# Mutating a nanobody against a GmrSD N-terminal domain-containing protein

The target was a GmrSD restriction endonucleases N-terminal domain-containing protein from Gammaproteobacteria.

Target sequence: MINLDEFKPPYEVYIDKSTIYHFLSLNNEGALNFDQPYQRAYEWETKEQQAFLNSLLAGHDIGKVAVSAHETNPHLINVVDGKQRLTTGLKFFAGELPFLHEGKEWFFNNPKHFSLPDQRELKKRTLTQAMLAYKSGKGVSLVDQVDYFERINYSGKPLPKEHFEKLQVLRTQIEA

Starting nanobody, numbered sequentially along its chain: EVQLVESGGGLVQAGGSLRLSCVASGINSGLRLAAWYRQPPGNERDWVATITDSGPDYADSVKGRFTVSRDNAKNTLYLQMNSLEPEDTATYYCWDELRFIWGQGTLVTVSS

Predicted structure:
């Protein structure tokens, strides 16, 4: 008989809804950390960016981000998973990445492009937030962030060999 | 939009008690990962107590005197403060860690 306790990680995952616009506010305060050692660089190009923005505009499910409070600095938040998705949304709401439609560039912050009522509607679009925390409420360690990252990224497709090897080296360095 | 509003602060003599409340508006899922912090005059914000789905945890300086609790049906976090000391004088802040939101604070003054 399977013992489910053997499969439990040492941390909890709290699921809730949030908005990319709330994360924009946090990013403007300098609170978001995207650059943990296990993260890939921002890789999305125009095709992926525009597909994501199309889903955002349509009110479709725009996916999930995973976060954890920083281990020792309560003003910092680690983005554990969903960097590509969140970064794209942040760029759009900051007015840095346009939506491409009918051969034109449409910028969020320009009221001639998106009316003020539509801007308010788009700010309310939700995504799923997974918050990682220990039972004490503390944000999880780097080792446990890597553990979560591997679990999520191995659930459907293997990581590229290069990235997998990087994670294993990182685990060895953390655990030493 | 989610907002946290603290209440229940005031002036109390040493040895007295106060109960603080923090009401969250704009949510229906409750305060599942939440804490109390305090900022003494001229000092940094210090952790006081946390409540999670696994139960409460406390800073050593308040353990046995303070009790954190919550009523998720009312989206309210409580801090029962007993045996108050002048060193407990601070602005007390509610923190919703799940949503990364602070309240505005409520002042507690403990006179000797």
């Amino acid at each position: 008989m399977i013992n489910l306790d053997e499969f439990k990680p040492p941390y909890e995952v709290y699921i809730d809804k949030s908005t990319i616009y709330h994360f924009l506010s946090l990013n403007n305060e300098g609170a978001l950390n995207f650059d943990q050692p296990y993260q890939r660089a921002y890789e999305w190009e125009t095709k992926e960016q525009q597909a994501f923005l199309n889903s955002l505009l349509a009110g479709h499910d725009i996916g999930k981000v995973a976060v954890s409070a920083h281990e020792t600095n309560p003003h910092l938040i680690n983005v554990v998973d969903g960097k590509q998705r969140l970064t794209t949304g942040l760029k759009f709401f900051a007015g840095e990445l346009p939506f491409l439609h009918e051969g034109k560039e449409w910028f969020f912050n320009n009221p001639k492009h998106f009316s003020l009522p539509d801007q308010r509607e788009l700010k309310k679009r939700t995504l799923t937030q997974a918050m990682l925390a220990y039972k004490s409420g503390k944000g999880v360690s780097l080792v446990d962030q890597v553990d979560y990252f591997e679990r999520i990224n191995y659930s459907g497709k293997p990581l590229p060999k290069e990235h997998f090897e990087k994670l294993q080296v990182l685990r060895t360095q953390i655990e030493a | 939009e989610v907002q946290l509003v603290e209440s229940g602060g005031g002036l109390v003599q040493a040895g007295g008690s106060l109960r603080l409340s923090c009401v969250a508006s704009g949510i229906n899922s409750g305060l599942r990962l939440a804490a109390w912090y305090r900022q003494p005059p001229g000092n940094e914000r210090d952790w006081v107590a946390t409540i999670t789905d696994s139960g409460p945890d406390y800073a050593d300086s308040v353990k046995g005197r303070f009790t954190v609790s919550r009523d998720n049906a009312k989206n309210t976090l409580y801090l029962q403060m007993n045996s108050l000391e002048p060193e407990d004088t601070a602005t007390y802040y509610c923190w919703d860690e799940l949503r990364f939101i602070w309240g505005q604070g409520t002042l507690v003054t403990v006179s000797s």

All structures and binding outcomes here were computed, and none was measured in an experiment.

Round 1. The nanobody received glutamate in place of Asp53, methionine in place of Leu98 and lysine in place of Arg99, and predicted binding was reduced. Glu53 still lay against the target's Tyr14, which Met98 also reached, and Lys99 kept the salt bridge to the target's Asp16. Elsewhere, the binder's Ser54 and Phe100 lost contact with the target's Lys135 and Val67, respectively, perhaps outweighing the gains. The starting design remained the parent sequence.

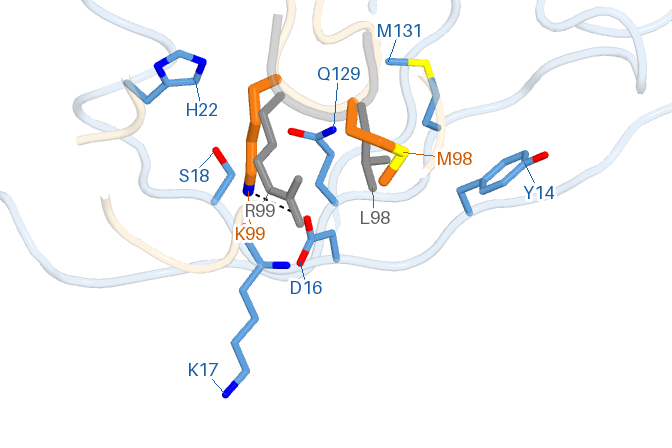
Methionine in place of Leu98 and lysine in place of Arg99 near the target's Tyr14 and Asp16, with old side chains gray, new ones orange and target residues blue. The close-ups each come from a single predicted structure, whose polar contacts are dashed; the description keeps to bonds found in a majority of the models.

Round 2. Phenylalanine in place of Arg32, aspartate in place of Thr52 and serine in place of Ile101 were together predicted to be highly deleterious. Previously, Arg32 of CDR1 had rested on the target's Tyr14, Thr52 of CDR2 had hydrogen-bonded to its Lys135 backbone, and Ile101 had grazed its His22. The discarded variant could not be placed reliably, leaving the cause unknown.

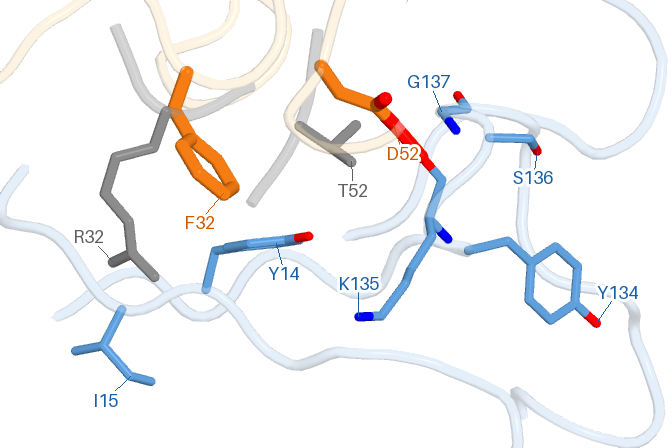
Aspartate in place of Thr52 and phenylalanine in place of Arg32, with the target's Tyr14 and Lys135.

Round 3. With glutamine in place of Glu97 and isoleucine in place of Leu98, both in CDR3, predicted binding was improved. Glu97 had only skimmed the target, whereas Gln97 hydrogen-bonded to its Gly137 backbone, plausibly because an amide can donate a hydrogen where a carboxylate cannot. Ile98 kept leucine's contacts and added the target's Tyr14. The binder's Tyr37, Trp95 and Trp102 also settled against the target's Pro74. Both mutations entered the parent sequence.

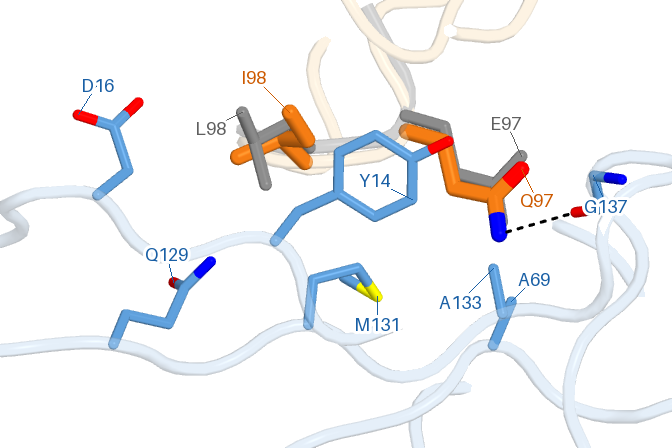
Isoleucine in place of Leu98 and glutamine in place of Glu97, with the target's Tyr14, Met131 and Gly137.

Round 4. Glutamate in place of Asp53, leucine in place of Ile98 and asparagine in place of Phe100 were predicted to be harmful. Glu53 gained a backbone hydrogen bond to the target's Tyr14, and Leu98 matched isoleucine's contacts. Asn100, however, reached the target's Leu26 and Ile77 but no longer its Ala69 or Met131. A small polar side chain probably suited this hydrophobic patch poorly. The mutations were dropped.

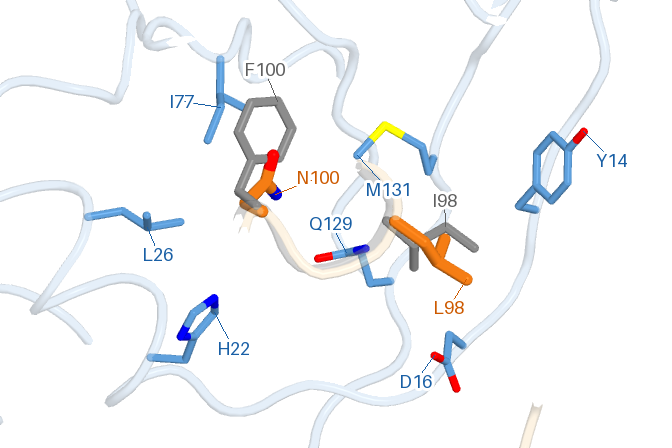
Asparagine in place of Phe100 and leucine in place of Ile98, with the target's Leu26, Ile77 and Met131.

Round 5. Glycine in place of Ser54 and tyrosine in place of Gln97 sharply reduced predicted binding. Gly54, lacking a side chain, hardly met the target's Lys135, and Tyr97 gave up the hydrogen bond to its Gly137. The binder's Tyr37 and Trp95 also left the target's Pro74, suggesting that the bulky ring had shifted the fit. Neither mutation was kept.

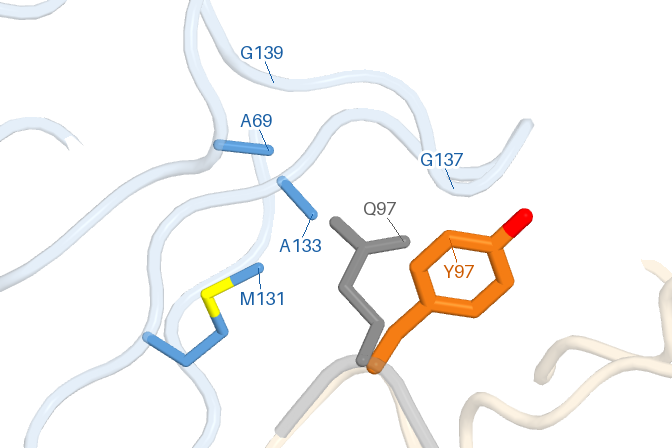
Tyrosine in place of Gln97, with the target's Met131 and Gly137.

Round 6. Next came isoleucine in place of Leu33 and leucine in place of Thr52, a pair predicted to be deleterious. Ile33 stayed against the target's Tyr14. Leu52 touched the target's Ser136 but had no hydroxyl to bond with its Lys135 backbone. Neighboring Asp53 and Ser54 also lost contacts, so threonine may have been anchoring CDR2. The parent sequence stood.

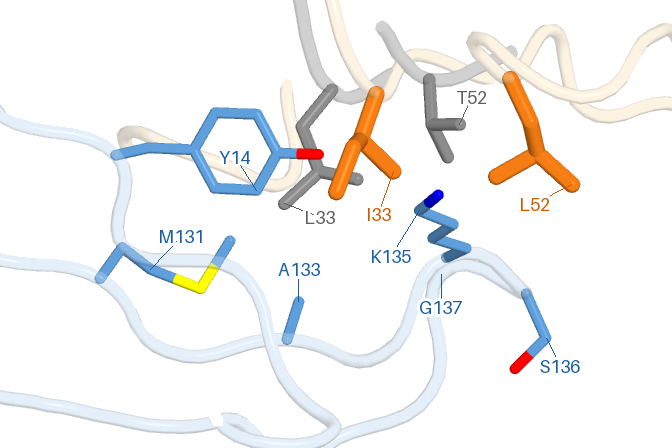
Isoleucine in place of Leu33 and leucine in place of Thr52, with the target's Tyr14, Lys135 and Ser136.

Round 7. Tyrosine in place of Gln97, methionine in place of Ile98 and lysine in place of Arg99 were predicted to be very harmful. Met98 preserved isoleucine's contacts, but Tyr97 touched the target's Gly137 without hydrogen-bonding to it. Lys99 traded the salt bridge with the target's Asp16 for hydrogen bonds to its Lys17 backbone and Ser18. The binder's Thr52 lost its hydrogen bond too. These polar losses probably added up, and the set was rejected.

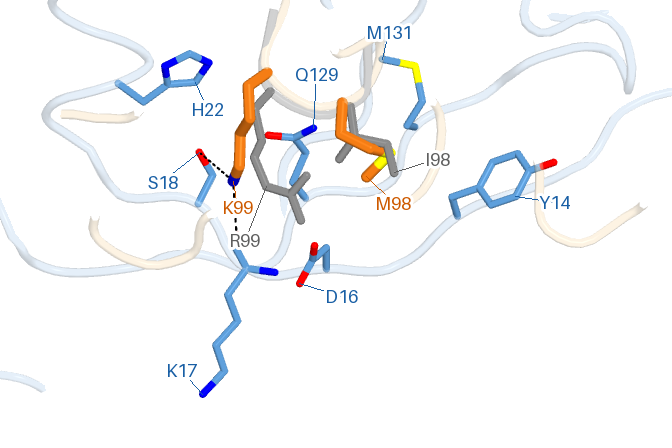
Methionine in place of Ile98 and lysine in place of Arg99, with the target's Asp16, Lys17 and Ser18.

Round 8. Aspartate in place of Ser29 and tyrosine in place of Phe100 left predicted binding reduced. Tyr100 kept phenylalanine's contacts and added hydrogen bonds to the backbone of the target's Pro74 and Leu76. But where Ser29 had hydrogen-bonded to the target's Asp16, Asp29 put one negative charge beside another. That repulsion may have masked any benefit from tyrosine. Both were discarded.

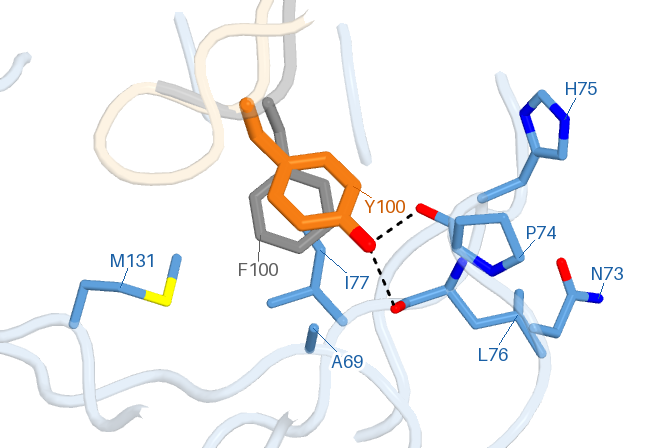
Tyrosine in place of Phe100, with the target's Pro74, Leu76 and Ile77.

Round 9. Glycine in place of Ser54, paired with leucine in place of Ile98, was predicted to be deleterious. Gly54 again drew away from the target's Lys135, while Leu98 and the binder's Asp53 both lost touch with the target's Tyr14. Thinner packing at these sites was a plausible cause. The parent sequence was retained.

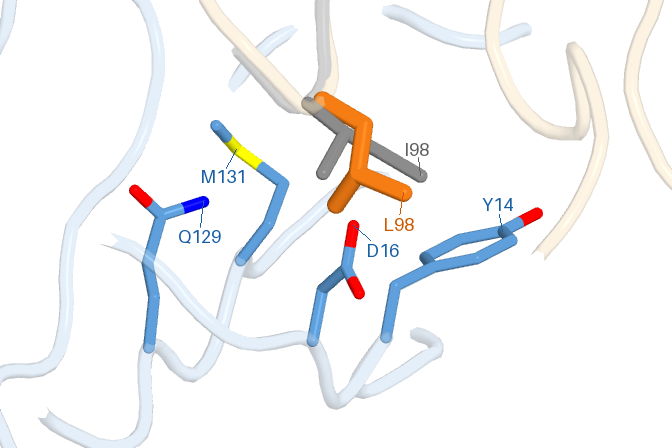
Leucine in place of Ile98, with the target's Tyr14, Asp16 and Met131.

Round 10. Arginine in place of Asp53, threonine in place of Pro56 and isoleucine in place of Phe100 were predicted to be beneficial. Arg53 formed a salt bridge with the target's Glu12 and a backbone hydrogen bond with its Tyr14. Ile100 left the target's Ala69 but reached its Phe23 and bonded through the backbone to its His22, suggesting a snug fit. Position 56 had no lasting contact before or after. The binder's Arg32 also gained a salt bridge to the target's Asp16. All three mutations were carried forward, their separate contributions unresolved.

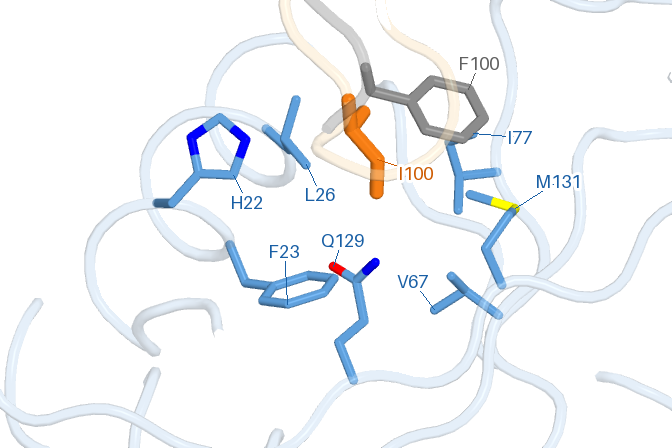
Isoleucine in place of Phe100, with the target's His22, Phe23, Leu26 and Ile77.

Round 11. Given asparagine in place of Arg99 and glutamine in place of Ile100, the nanobody showed reduced predicted binding. Uncharged Asn99 kept the backbone hydrogen bond to the target's His22 but could not form a salt bridge with its Asp16. Gln100 lost contact with the target's His22, Phe23 and Met131. Both charge pairing and hydrophobic packing seemed to suffer, and the pair was set aside.

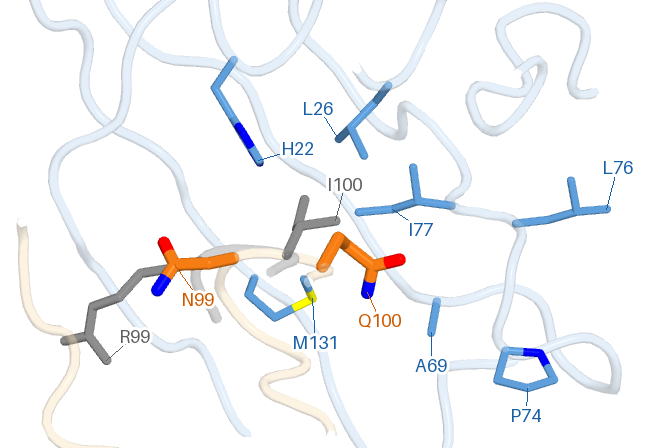
Glutamine in place of Ile100 and asparagine in place of Arg99, with the target's His22, Leu26 and Ile77.

Round 12. Glutamate in place of Arg53, lysine in place of Arg99 and phenylalanine in place of Ile100 were predicted to be harmful. Glu53 lost the salt bridge to the target's Glu12 and the backbone bond to its Tyr14, although Lys99 still paired with its Asp16. Phe100 moved from the target's Phe23, Leu26 and Met131 toward its His75 and Leu76, perhaps because the ring fitted isoleucine's site less well. None was adopted.

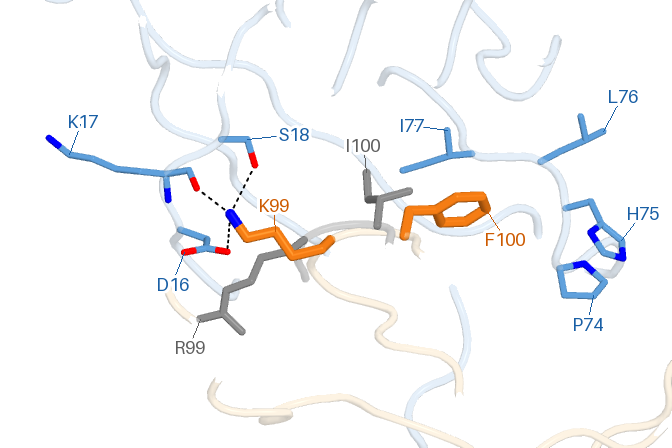
Phenylalanine in place of Ile100 and lysine in place of Arg99, with the target's Asp16, His75 and Leu76.

Round 13. Tyrosine in place of Leu33 and asparagine in place of Ile100 greatly reduced predicted binding. No dependable binding arrangement emerged, so any explanation was tentative. Leu33 had sat against the target's Tyr14 and Ala133, where tyrosine might have been crowded, and asparagine brought a polar group to isoleucine's hydrophobic patch. The variant was dropped.

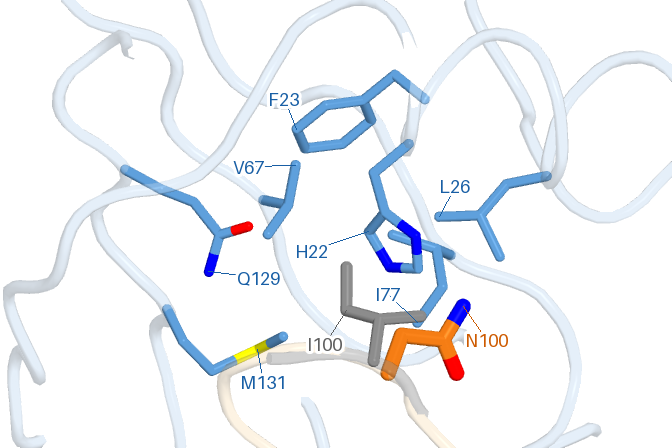
Asparagine in place of Ile100, laid onto the parent's pose, with the target's Phe23, Leu26 and Ile77.

Round 14. Valine in place of Ile98 and glutamate in place of Arg99 were predicted to be strongly deleterious. This complex was also too uncertain for its contacts to be read. Valine shortened a side chain that had reached the target's Tyr14, and glutamate would probably have repelled the target's Asp16, arginine's salt-bridge partner. The parent sequence stayed.

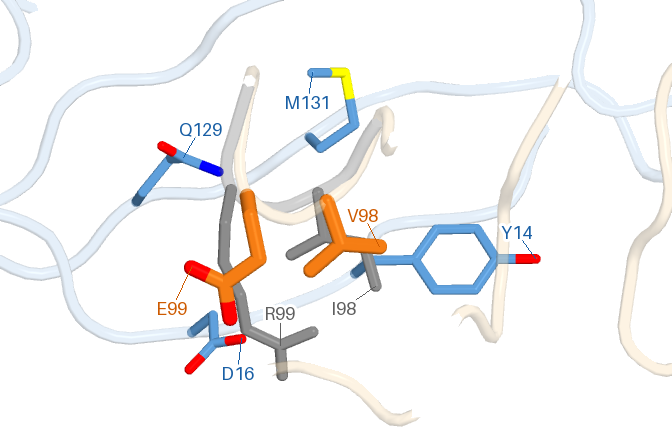
Valine in place of Ile98 and glutamate in place of Arg99, with the target's Tyr14 and Asp16.

Round 15. Histidine in place of Thr50 and threonine in place of Asp57, both in CDR2, were predicted to be helpful. The old residues had only brushed the target's loop at Ser136 and Gly137. His50 now pressed against that glycine and Thr57 against the serine, each hydrogen-bonding to its partner's backbone. Exposed loop backbone likely suited these polar side chains. The binder's Trp95 also contacted the target's Ala69 and Pro74. Both mutations joined the parent sequence.

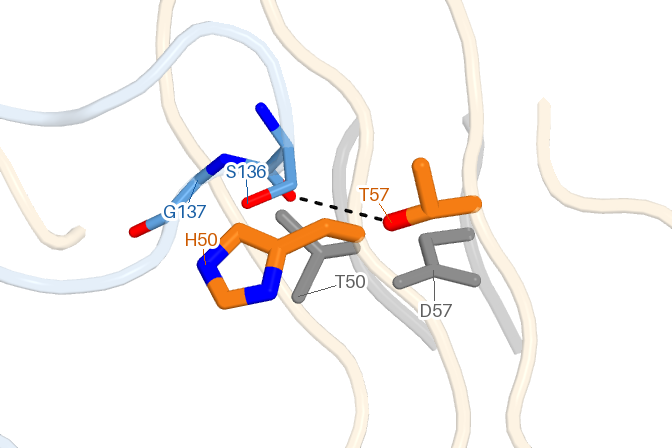
Histidine in place of Thr50 and threonine in place of Asp57, with the target's Ser136 and Gly137.

Round 16. With tryptophan in place of Arg53 and asparagine in place of Arg99, predicted binding was severely reduced. The salt bridges to the target's Glu12 and Asp16 both disappeared. Trp53 still touched the target's Tyr14 but lost the backbone hydrogen bond to it, and the binder's Arg32 left that tyrosine. Lost charge and added bulk could each have contributed. Neither mutation was retained.

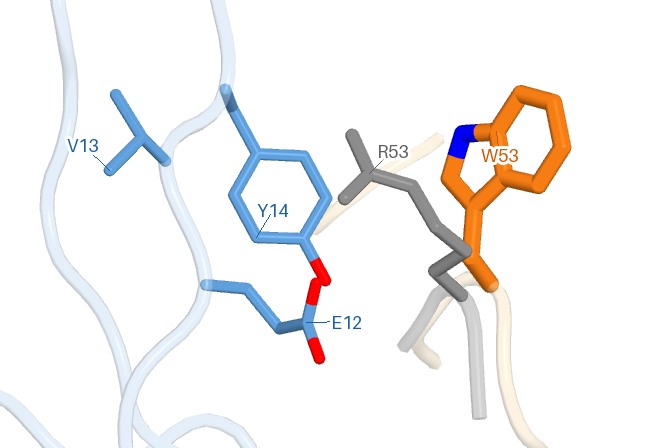
Tryptophan in place of Arg53, with the target's Glu12, Val13 and Tyr14.

Round 17. Isoleucine in place of Arg53 and serine in place of Thr57 were predicted to be roughly neutral. Ile53 gave up the salt bridge to the target's Glu12 but kept both the packing and the backbone hydrogen bond with its Tyr14. Ser57 reproduced threonine's contacts with the target's Ser136. That salt bridge therefore appeared dispensable. Without a gain, the parent sequence was kept.

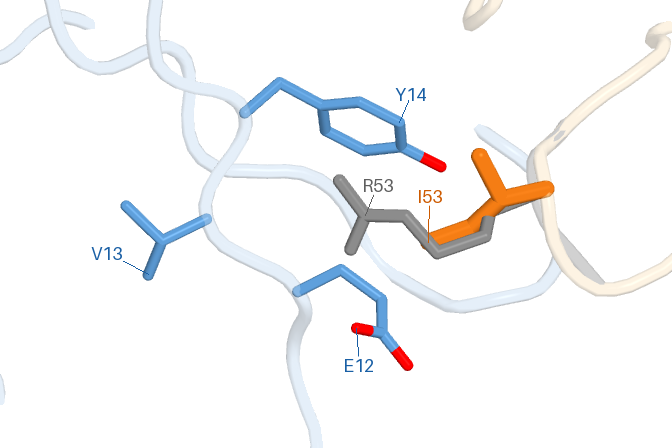
Isoleucine in place of Arg53, with the target's Glu12, Val13 and Tyr14.

Round 18. Lysine in place of Arg32 and valine in place of Thr57 left predicted binding essentially unchanged. Lys32 stayed against the target's Tyr14 but lost the hydrogen bond to its Ile15 backbone and the salt bridge to its Asp16. Val57 touched the target's Ser136 without hydrogen-bonding. Packing apparently sufficed at these positions, although the pair was not adopted.

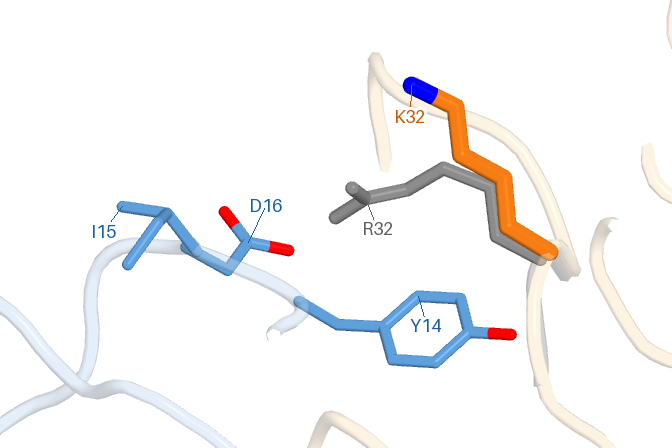
Lysine in place of Arg32, with the target's Tyr14, Ile15 and Asp16.

The best design was the parent sequence from round 15, carrying His50, Arg53, Thr56, Thr57, Gln97, Ile98 and Ile100. Its predicted binding was greatly improved over the start, and its interface was modelled with confidence.

Final sequence: EVQLVESGGGLVQAGGSLRLSCVASGINSGLRLAAWYRQPPGNERDWVAHITRSGTTYADSVKGRFTVSRDNAKNTLYLQMNSLEPEDTATYYCWDQIRIIWGQGTLVTVSS

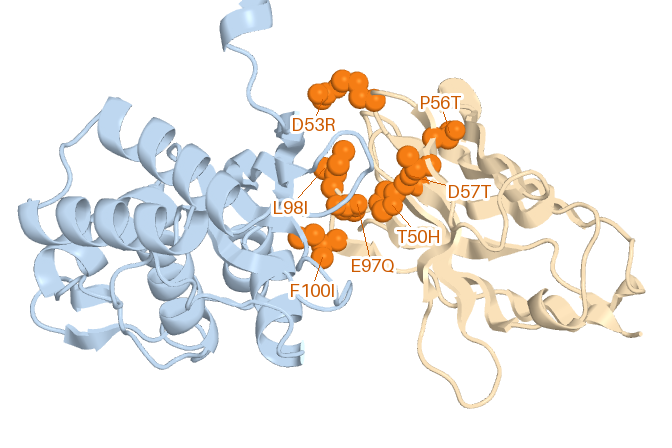
The final complex, with the target pale blue, the nanobody pale orange and side chains that differ from the start as orange spheres.

Because mutations always came in groups, preferences at single positions remained inferences. In CDR3, the predictions favored glutamine at 97 for the target's Gly137 backbone, isoleucine at 98 against its Tyr14, arginine at 99 opposite its Asp16, and isoleucine at 100 among its Leu26, Ile77 and Met131. The binder's Tyr37, Trp95 and Trp102 supplied aromatic packing around the target's Pro74.

In CDR2, the predictions favored His50, Thr52 and Ser54 along the target's loop from Lys135 to Gly137, with a small uncharged residue at 57. Arginine or isoleucine at 53, and arginine or lysine at 32 in CDR1, served against the target's Tyr14, alongside the binder's Leu33. They weighed against acidic residues at binder positions 29 and 99 near the target's Asp16, polar amides at 100, glycine at 54, loss of the hydroxyl at 52, and aromatic rings at 32, 33, 53 and 97.